# Shaping a minibinder for a Brachyspira FabA/FabZ dehydratase

The target, a beta-hydroxyacyl-(acyl-carrier-protein) dehydratase or one domain of it: MSSIDYTIEEHTPDMFKAKIFISDNLFYFDGHFEKFKLLPAIAQIKIITDISKNVFHKELVVNKLLKLKFIDMILPNTNIFIECHLSDNIISFKIYDDNKKYSDGKVYFS

The 90-residue starting binder: QTPFEQFVELFNALQEDNYEIDLNPEKKSLSLKAKKEDSDDPDDNISLPEYDADGKGAKAAKKATFTIGGKTITVELSAELLAAILKYLN

Predicted structure:
Amino acid sequence: MSSIDYTIEEHTPDMFKAKIFISDNLFYFDGHFEKFKLLPAIAQIKIITDISKNVFHKELVVNKLLKLKFIDMILPNTNIFIECHLSDNIISFKIYDDNKKYSDGKVYFS
Amino acid sequence: QTPFEQFVELFNALQEDNYEIDLNPEKKSLSLKAKKEDSDDPDDNISLPEYDADGKGAKAAKKATFTIGGKTITVELSAELLAAILKYLN
């Protein structure tokens, strides 16, 4: 589950900051996302969930998403940062780079 | 085109329009709210109709049409859609 390459730049028991290179060859851009060559909004949530399971060592099962905002498009071959804060069963996330904010929101787990 | 693919297309169209999105499968709801409306029109907020997750027969799915940035996107709203979204995320 799996195979997004990322580097953890900061980590505490309830927070991480990860750096990710969004390659133009990622499965998330292919076929069933109409070849816009953009990271789809829903795929951003999938990436957050996968990293959070690994970093926090938890079996996290998404049950709802609240206050999701997709502010700007993530182009291929972009380095992004994902910053997540865990409190109880809620992850608050931001996705950004040095120039712009891409998205933020809350993922609820059961 | 499956209901999940329609939903992905909707989300992709929303990326540049600054919508706020709530997805609550327990309440069988998907809500879209436009945040930066300079319009006085209260109809600019968009909520999908609630579906009864135990819906049966021909009324299990309902099509909703959204106009976002001048583009029209149709999504089939069903318990199957909500399940597919959660399966993709988990």

The site combines a target strand, roughly V61 to F70, with a helix bearing A41, I42 and K46 and nearby aromatic loops. The binder pairs its first strand with the target's and rests two helices alongside. All structures and changes in binding here are predictions, not measurements.

Each round makes swaps in the incumbent, the best binder so far.

## N24S

What happens when strand residue N24, resting against target K64, shrinks to serine?

The modelled interface improves greatly, and N24S is kept. S24 only grazes target N63 and K64, while binder Q15 gains a hydrogen bond to target A41's backbone. A smaller side chain may let the binder settle differently.

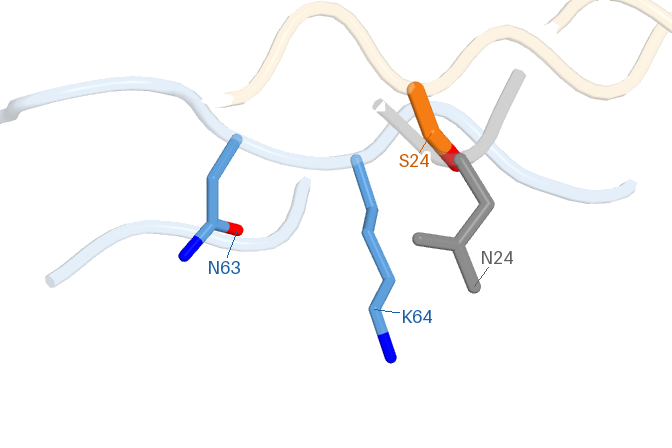
N24S beside target N63 and K64, with the old side chain gray, the new one orange and target residues blue. Dashes in these pictures mark polar contacts in a single prediction; a bond that most other predictions lack is treated as absent in the text.

## F4P, N18H and P25D

Binder P25 brushes target V62 to K64, while F4 and N18 lack lasting contacts. How does replacing all three go?

The modelled interface deteriorates sharply, leaving no reliable placement. Proline might disturb the first helix, but no swap is tested alone.

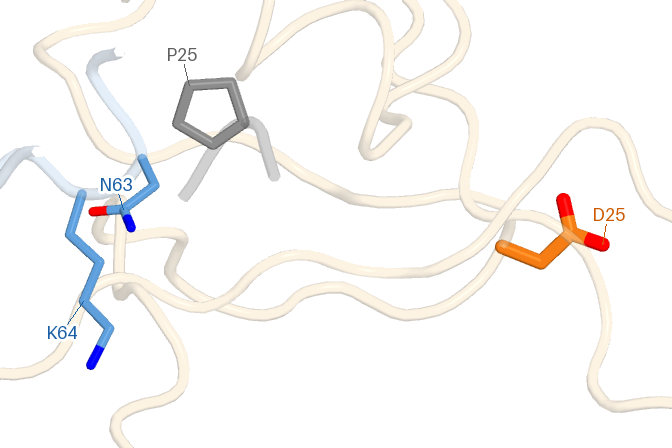
P25D, overlaid on the earlier pose, near target N63 and K64.

## T2S, E26T and P42E

Of these binder loop residues, only E26 has a steady partner, target N63. What do the swaps bring?

They bring a large deterioration in the modelled interface. The binder's position becomes uncertain, so no new contacts can explain it.

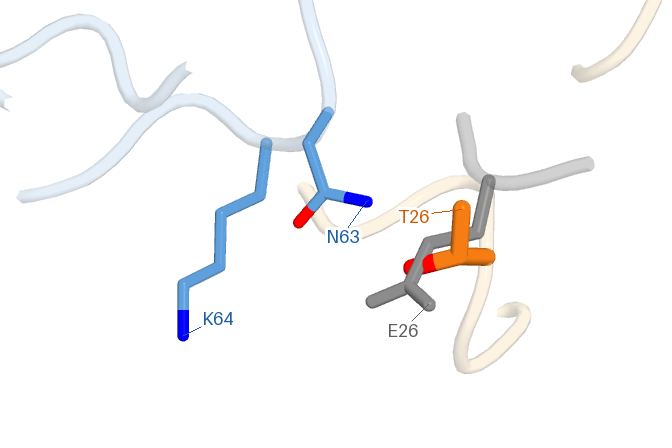
E26T near target N63 and K64.

## P3I

What if P3, which opens the first helix without consistently touching the target, becomes isoleucine?

The modelled interface deteriorates badly, and the docking is unresolved. Proline often suits a helix's first turn, so its role may be structural.

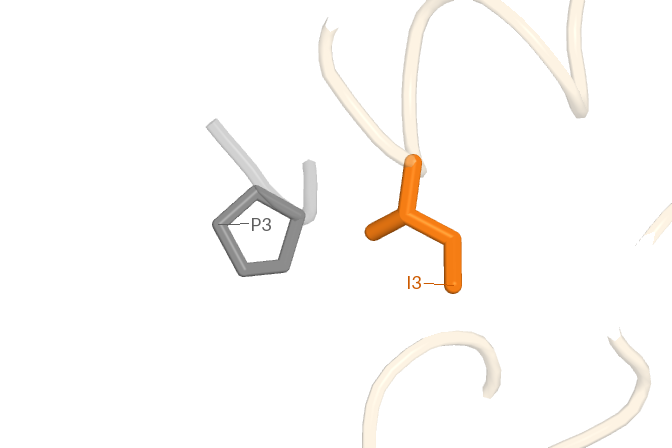
P3I, with no target residue close enough to draw.

## E5Q and E26L

Binder E5 skims target H32, and binder E26 leans on target N63. What does removing both charges do?

The modelled interface deteriorates steeply, with no dependable pose. Lost attraction to this lysine-rich site is one possible cause.

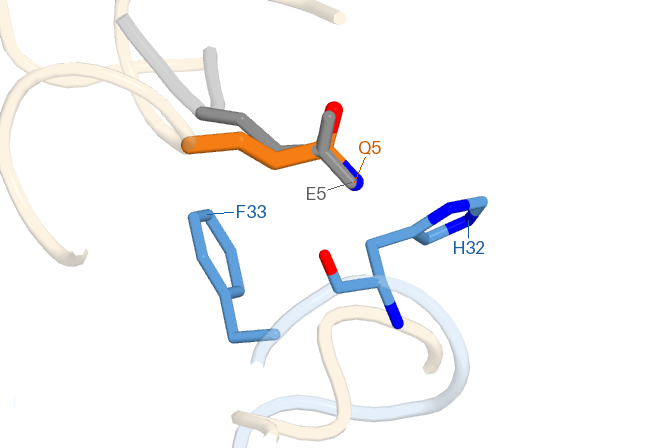
E5Q, overlaid on the earlier pose, near target H32 and F33.

## F7V and F11Y

In the binder's first helix, F7 grazes target I42, and F11 lies against target A41 and I42. How do valine and tyrosine compare?

The modelled interface deteriorates greatly, and no clear arrangement emerges. Valine could leave a cavity, or tyrosine's hydroxyl could fit poorly in nonpolar surroundings.

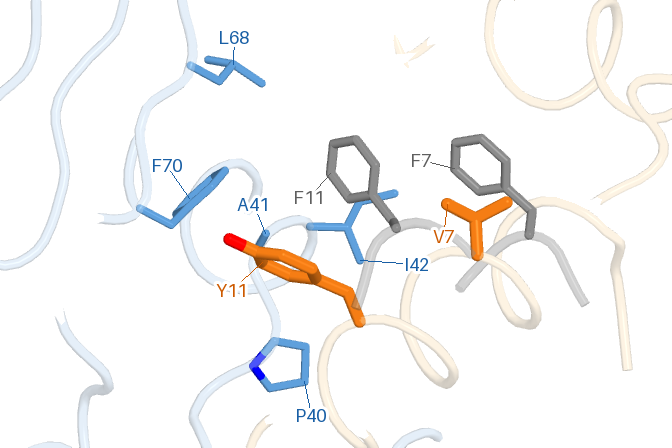
F11Y and F7V, overlaid on the earlier pose, near target A41, I42 and F70.

## I21F, L23I and P25H

Along the binder strand, I21 pairs with target K67 and L68, L23 pairs with target L65, and P25 makes glancing contact. What follows from changing them together?

A large deterioration of the modelled interface follows. H25 hydrogen-bonds to the backbone of target V62 and N63, and I23 keeps its pairing, but F21 loses the bond to target K67. The first helix also loses contact with target F29, F36 and L38, perhaps outweighing the added bonds.

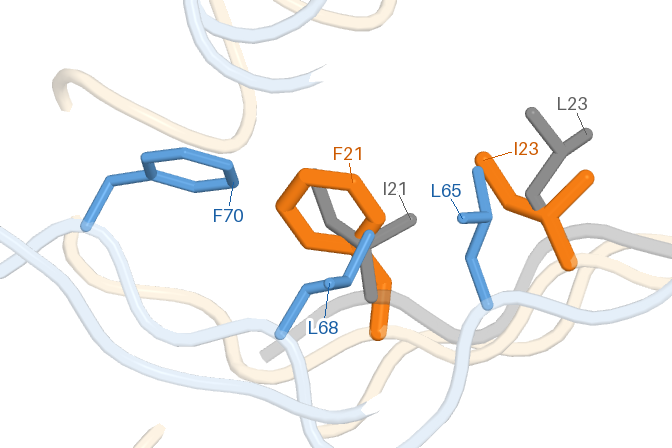
I21F and L23I against target L65, L68 and F70.

## E20Y and S24T

Strand residue E20 forms a salt bridge with target K69, and binder S24 skims target N63 and K64. How do bulkier residues fare?

The modelled interface deteriorates severely, leaving the pose in doubt. Tyrosine cannot keep the salt bridge, and threonine may crowd the strand; either could matter.

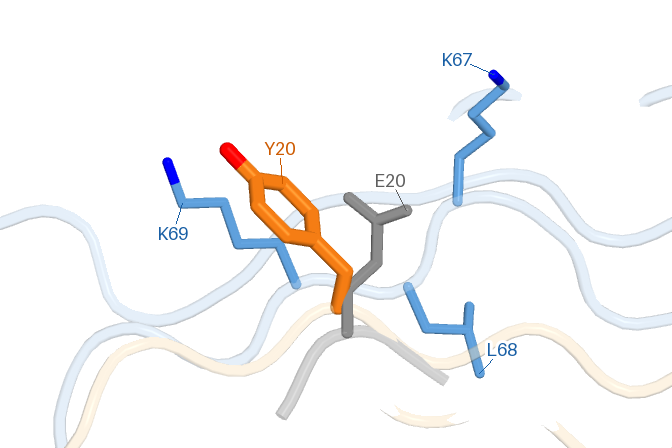
E20Y near target K67, L68 and K69.

## Y88F

On the binder's second helix, Y88 touches target M1, F29, I42, A43 and K46. Does its hydroxyl matter?

The modelled interface is essentially unchanged, and the incumbent stays. F88 meets target Y28, F33, I42 and K46, suggesting that the ring alone suffices.

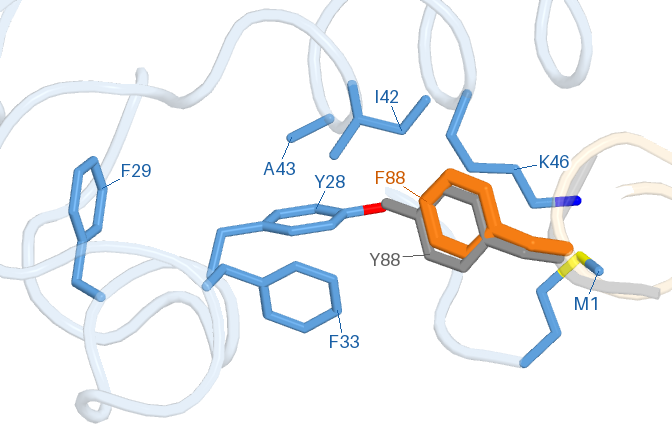
Y88F among target Y28, F29, F33, I42 and K46.

## N18M, Y88D and N90V

Binder Y88 lies on the target helix, terminal N90 hydrogen-bonds to target K53 and V62, and loop residue N18 has no regular partner. What comes of swapping them?

The modelled interface deteriorates heavily, with no trustworthy placement. Putting a charge beside nonpolar target I42 is a plausible cause, though it is not isolated.

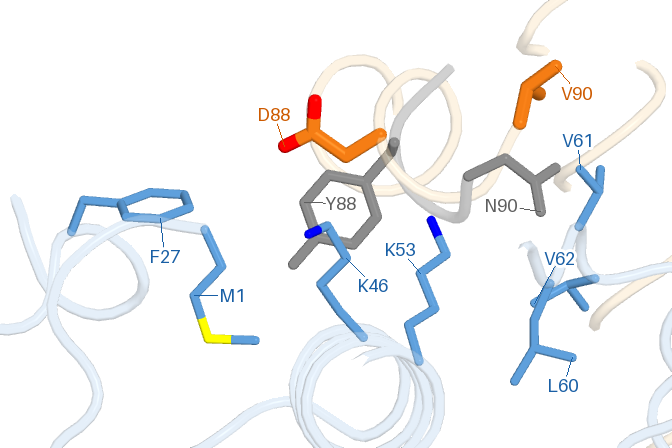
Y88D and N90V near target K46, K53, V61 and V62.

## E16K, P25N and Y88V

What if Y88, on that same patch, becomes valine, alongside swaps at E16, which touches target L38, and P25, which brushes the target strand?

The modelled interface deteriorates greatly, and the binder cannot be placed with confidence. Valine may be too short to replace the ring, though the other swaps could contribute.

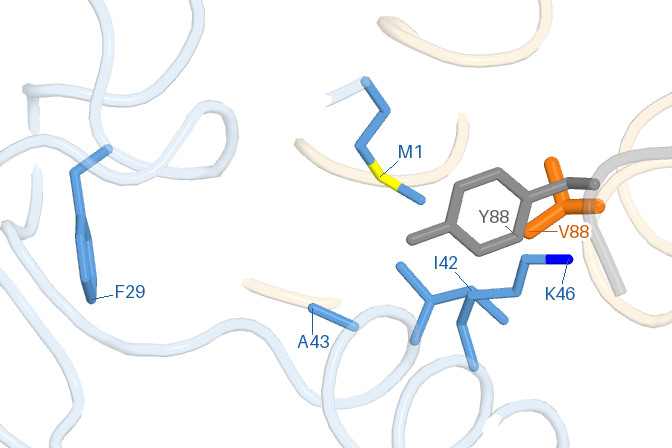
Y88V near target F29, I42, A43 and K46.

## E5N, Q15L and P25Q

First-helix Q15 hydrogen-bonds to the backbone of target L39 and A41, whereas binder E5 and P25 touch only lightly. How does this combination do?

The modelled interface deteriorates sharply, without a settled pose. Leucine's side chain cannot make glutamine's hydrogen bonds, which may be part of the reason.

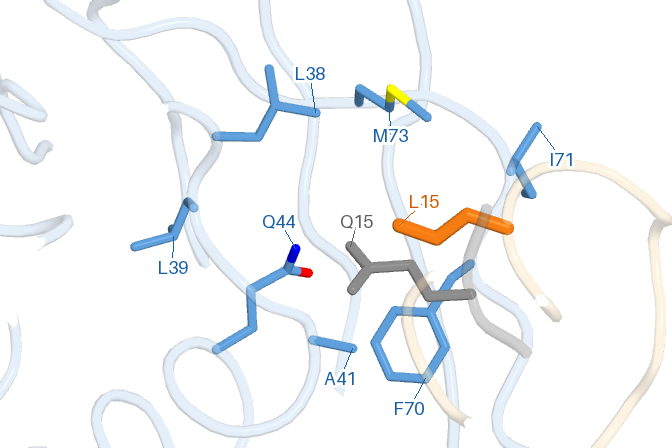
Q15L near target L39, A41 and F70.

## F11L, L23I and E37K

Binder F11 contacts target A41 and I42, binder L23 pairs with target L65, and loop residue E37 grazes target K69. What is the effect of replacing them?

The modelled interface improves, and all three swaps enter the incumbent. L11 retains target I42, I23 retains target L65, and K37 rests on target K69, which loses its salt bridge to binder E20. These contacts do not readily explain the gain.

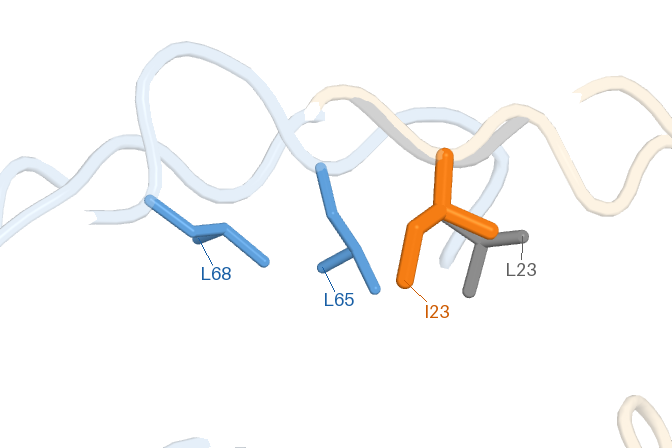
L23I beside target L65 and L68.

## I23L and P25V

Binder I23 pairs with target L65, while P25 hardly reaches the target strand. What happens with leucine restored and valine replacing proline?

The modelled interface improves, and both swaps are carried forward. The strand pairing shifts by two residues: L23 now bonds to target L68 and contacts target F70, while V25 pairs with target L65. Valine supplies the backbone NH that proline lacks and favors strands, which may support this alignment, though the swaps are not separated.

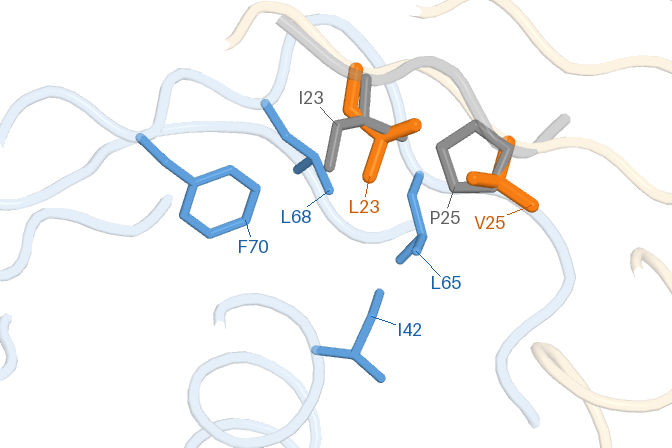
I23L and P25V near target L65, L68 and F70, with the old binder overlaid on the new pose.

## E5I and E26R

Binder E5 now sits against target H32, and E26 against target K64 and L66. Do their charges matter here?

The modelled interface holds level, and neither swap is kept. I5 adds target F29, while R26 keeps only target L66. Neither acid appears essential in this arrangement.

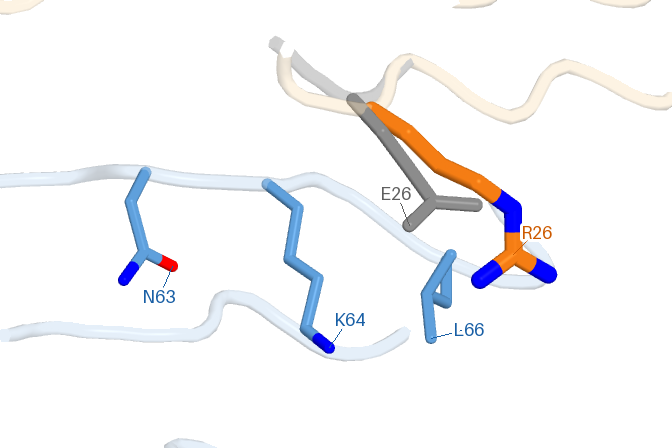
E26R near target N63, K64 and L66.

## F4L and E16K

On the first helix, F4 touches target F29 and I42, and E16 touches target L38. What do leucine and lysine change?

Little changes in the modelled interface, so the incumbent stands. L4 loses target I42, binder L11 picks it up, and K16 adds target M73, perhaps an even trade.

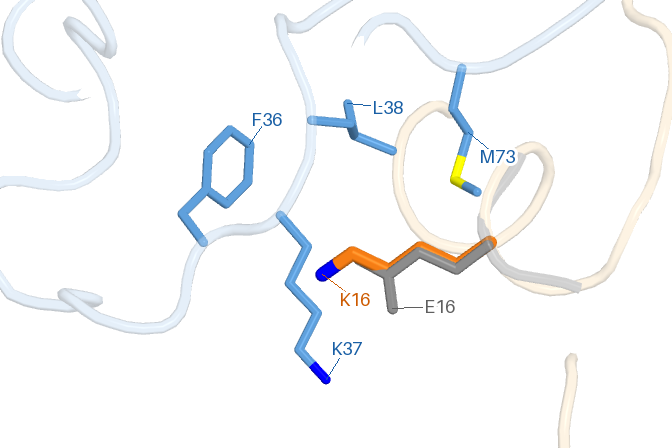
E16K near target L38 and M73.

## V8I, E16R and K27E

Helix residues V8 and E16 meet target F29 and L38 respectively, and binder loop residue K27 skims target N63. Where do these swaps lead?

They leave the modelled interface about where it was, and none is adopted. I8 switches to target I42, R16 adds target F36, and E27 remains peripheral. This helix face seems to accept some repacking.

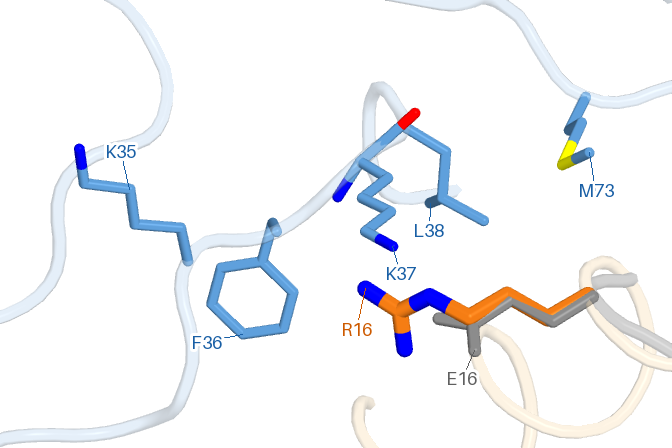
E16R near target F36, L38 and M73.

## E26D

What does shortening loop residue E26, which lies against target K64 and L66, do?

The modelled interface neither improves nor deteriorates appreciably, and E26 stays. D26 keeps only target K64, while contacts gained and lost elsewhere may cancel out.

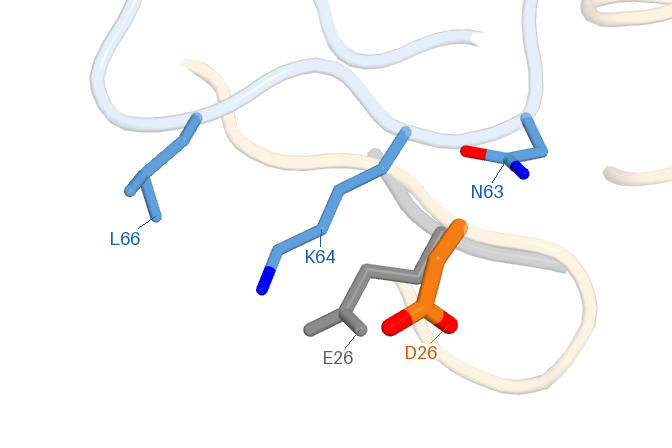
E26D near target N63, K64 and L66.

## K63G

Binder K63, on the third strand, has no persistent target contact. Does glycine make a difference?

The modelled interface remains much the same, and the swap is dropped. G63 has no steady partner either, which probably explains the indifference.

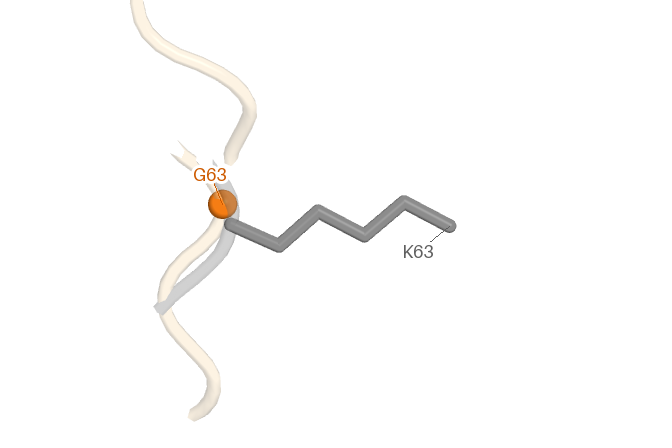
K63G, with no target residue close enough to draw.

## What the target wants from a binder

The best design carries F11L, N24S, P25V and E37K. Its interface is confidently modelled and greatly improved over the start.

Its sequence: QTPFEQFVELLNALQEDNYEIDLSVEKKSLSLKAKKKDSDDPDDNISLPEYDADGKGAKAAKKATFTIGGKTITVELSAELLAAILKYLN

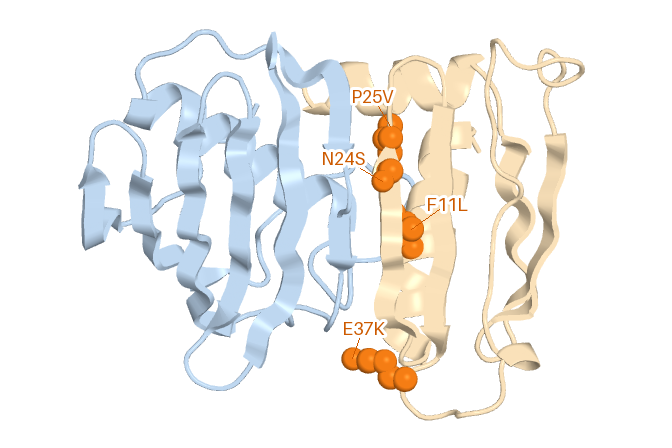
The final complex, with the target pale blue, the binder pale orange and side chains that differ from the start as orange spheres.

The predictions favor a binder strand that pairs with the target's backbone and covers its nonpolar side chains: binder I21, L23 and V25 opposite target F70, L68 and L65. Between them, small serine is preferred to asparagine at position 24, the only gain traced to a single swap. At the edge, binder D22 and K37 form salt bridges with target K69 and D72.

The favored design also covers the patch around target F29, I42 and I45 with hydrophobic binder residues F4, V8, Y88 and L89, while binder N90 hydrogen-bonds to the backbone of target V62. Tyrosine and phenylalanine do about equally well at binder position 88. With the final strand alignment, binder positions 5, 16 and 26 tolerate changes of charge.

The predictions argue against replacing binder P3 with isoleucine. More tentatively, because these swaps come in groups, they disfavor losing the ring at binder position 88, removing Q15's polar side chain, pairing F7V with F11Y, or placing bulky aromatics at strand positions 20 and 21.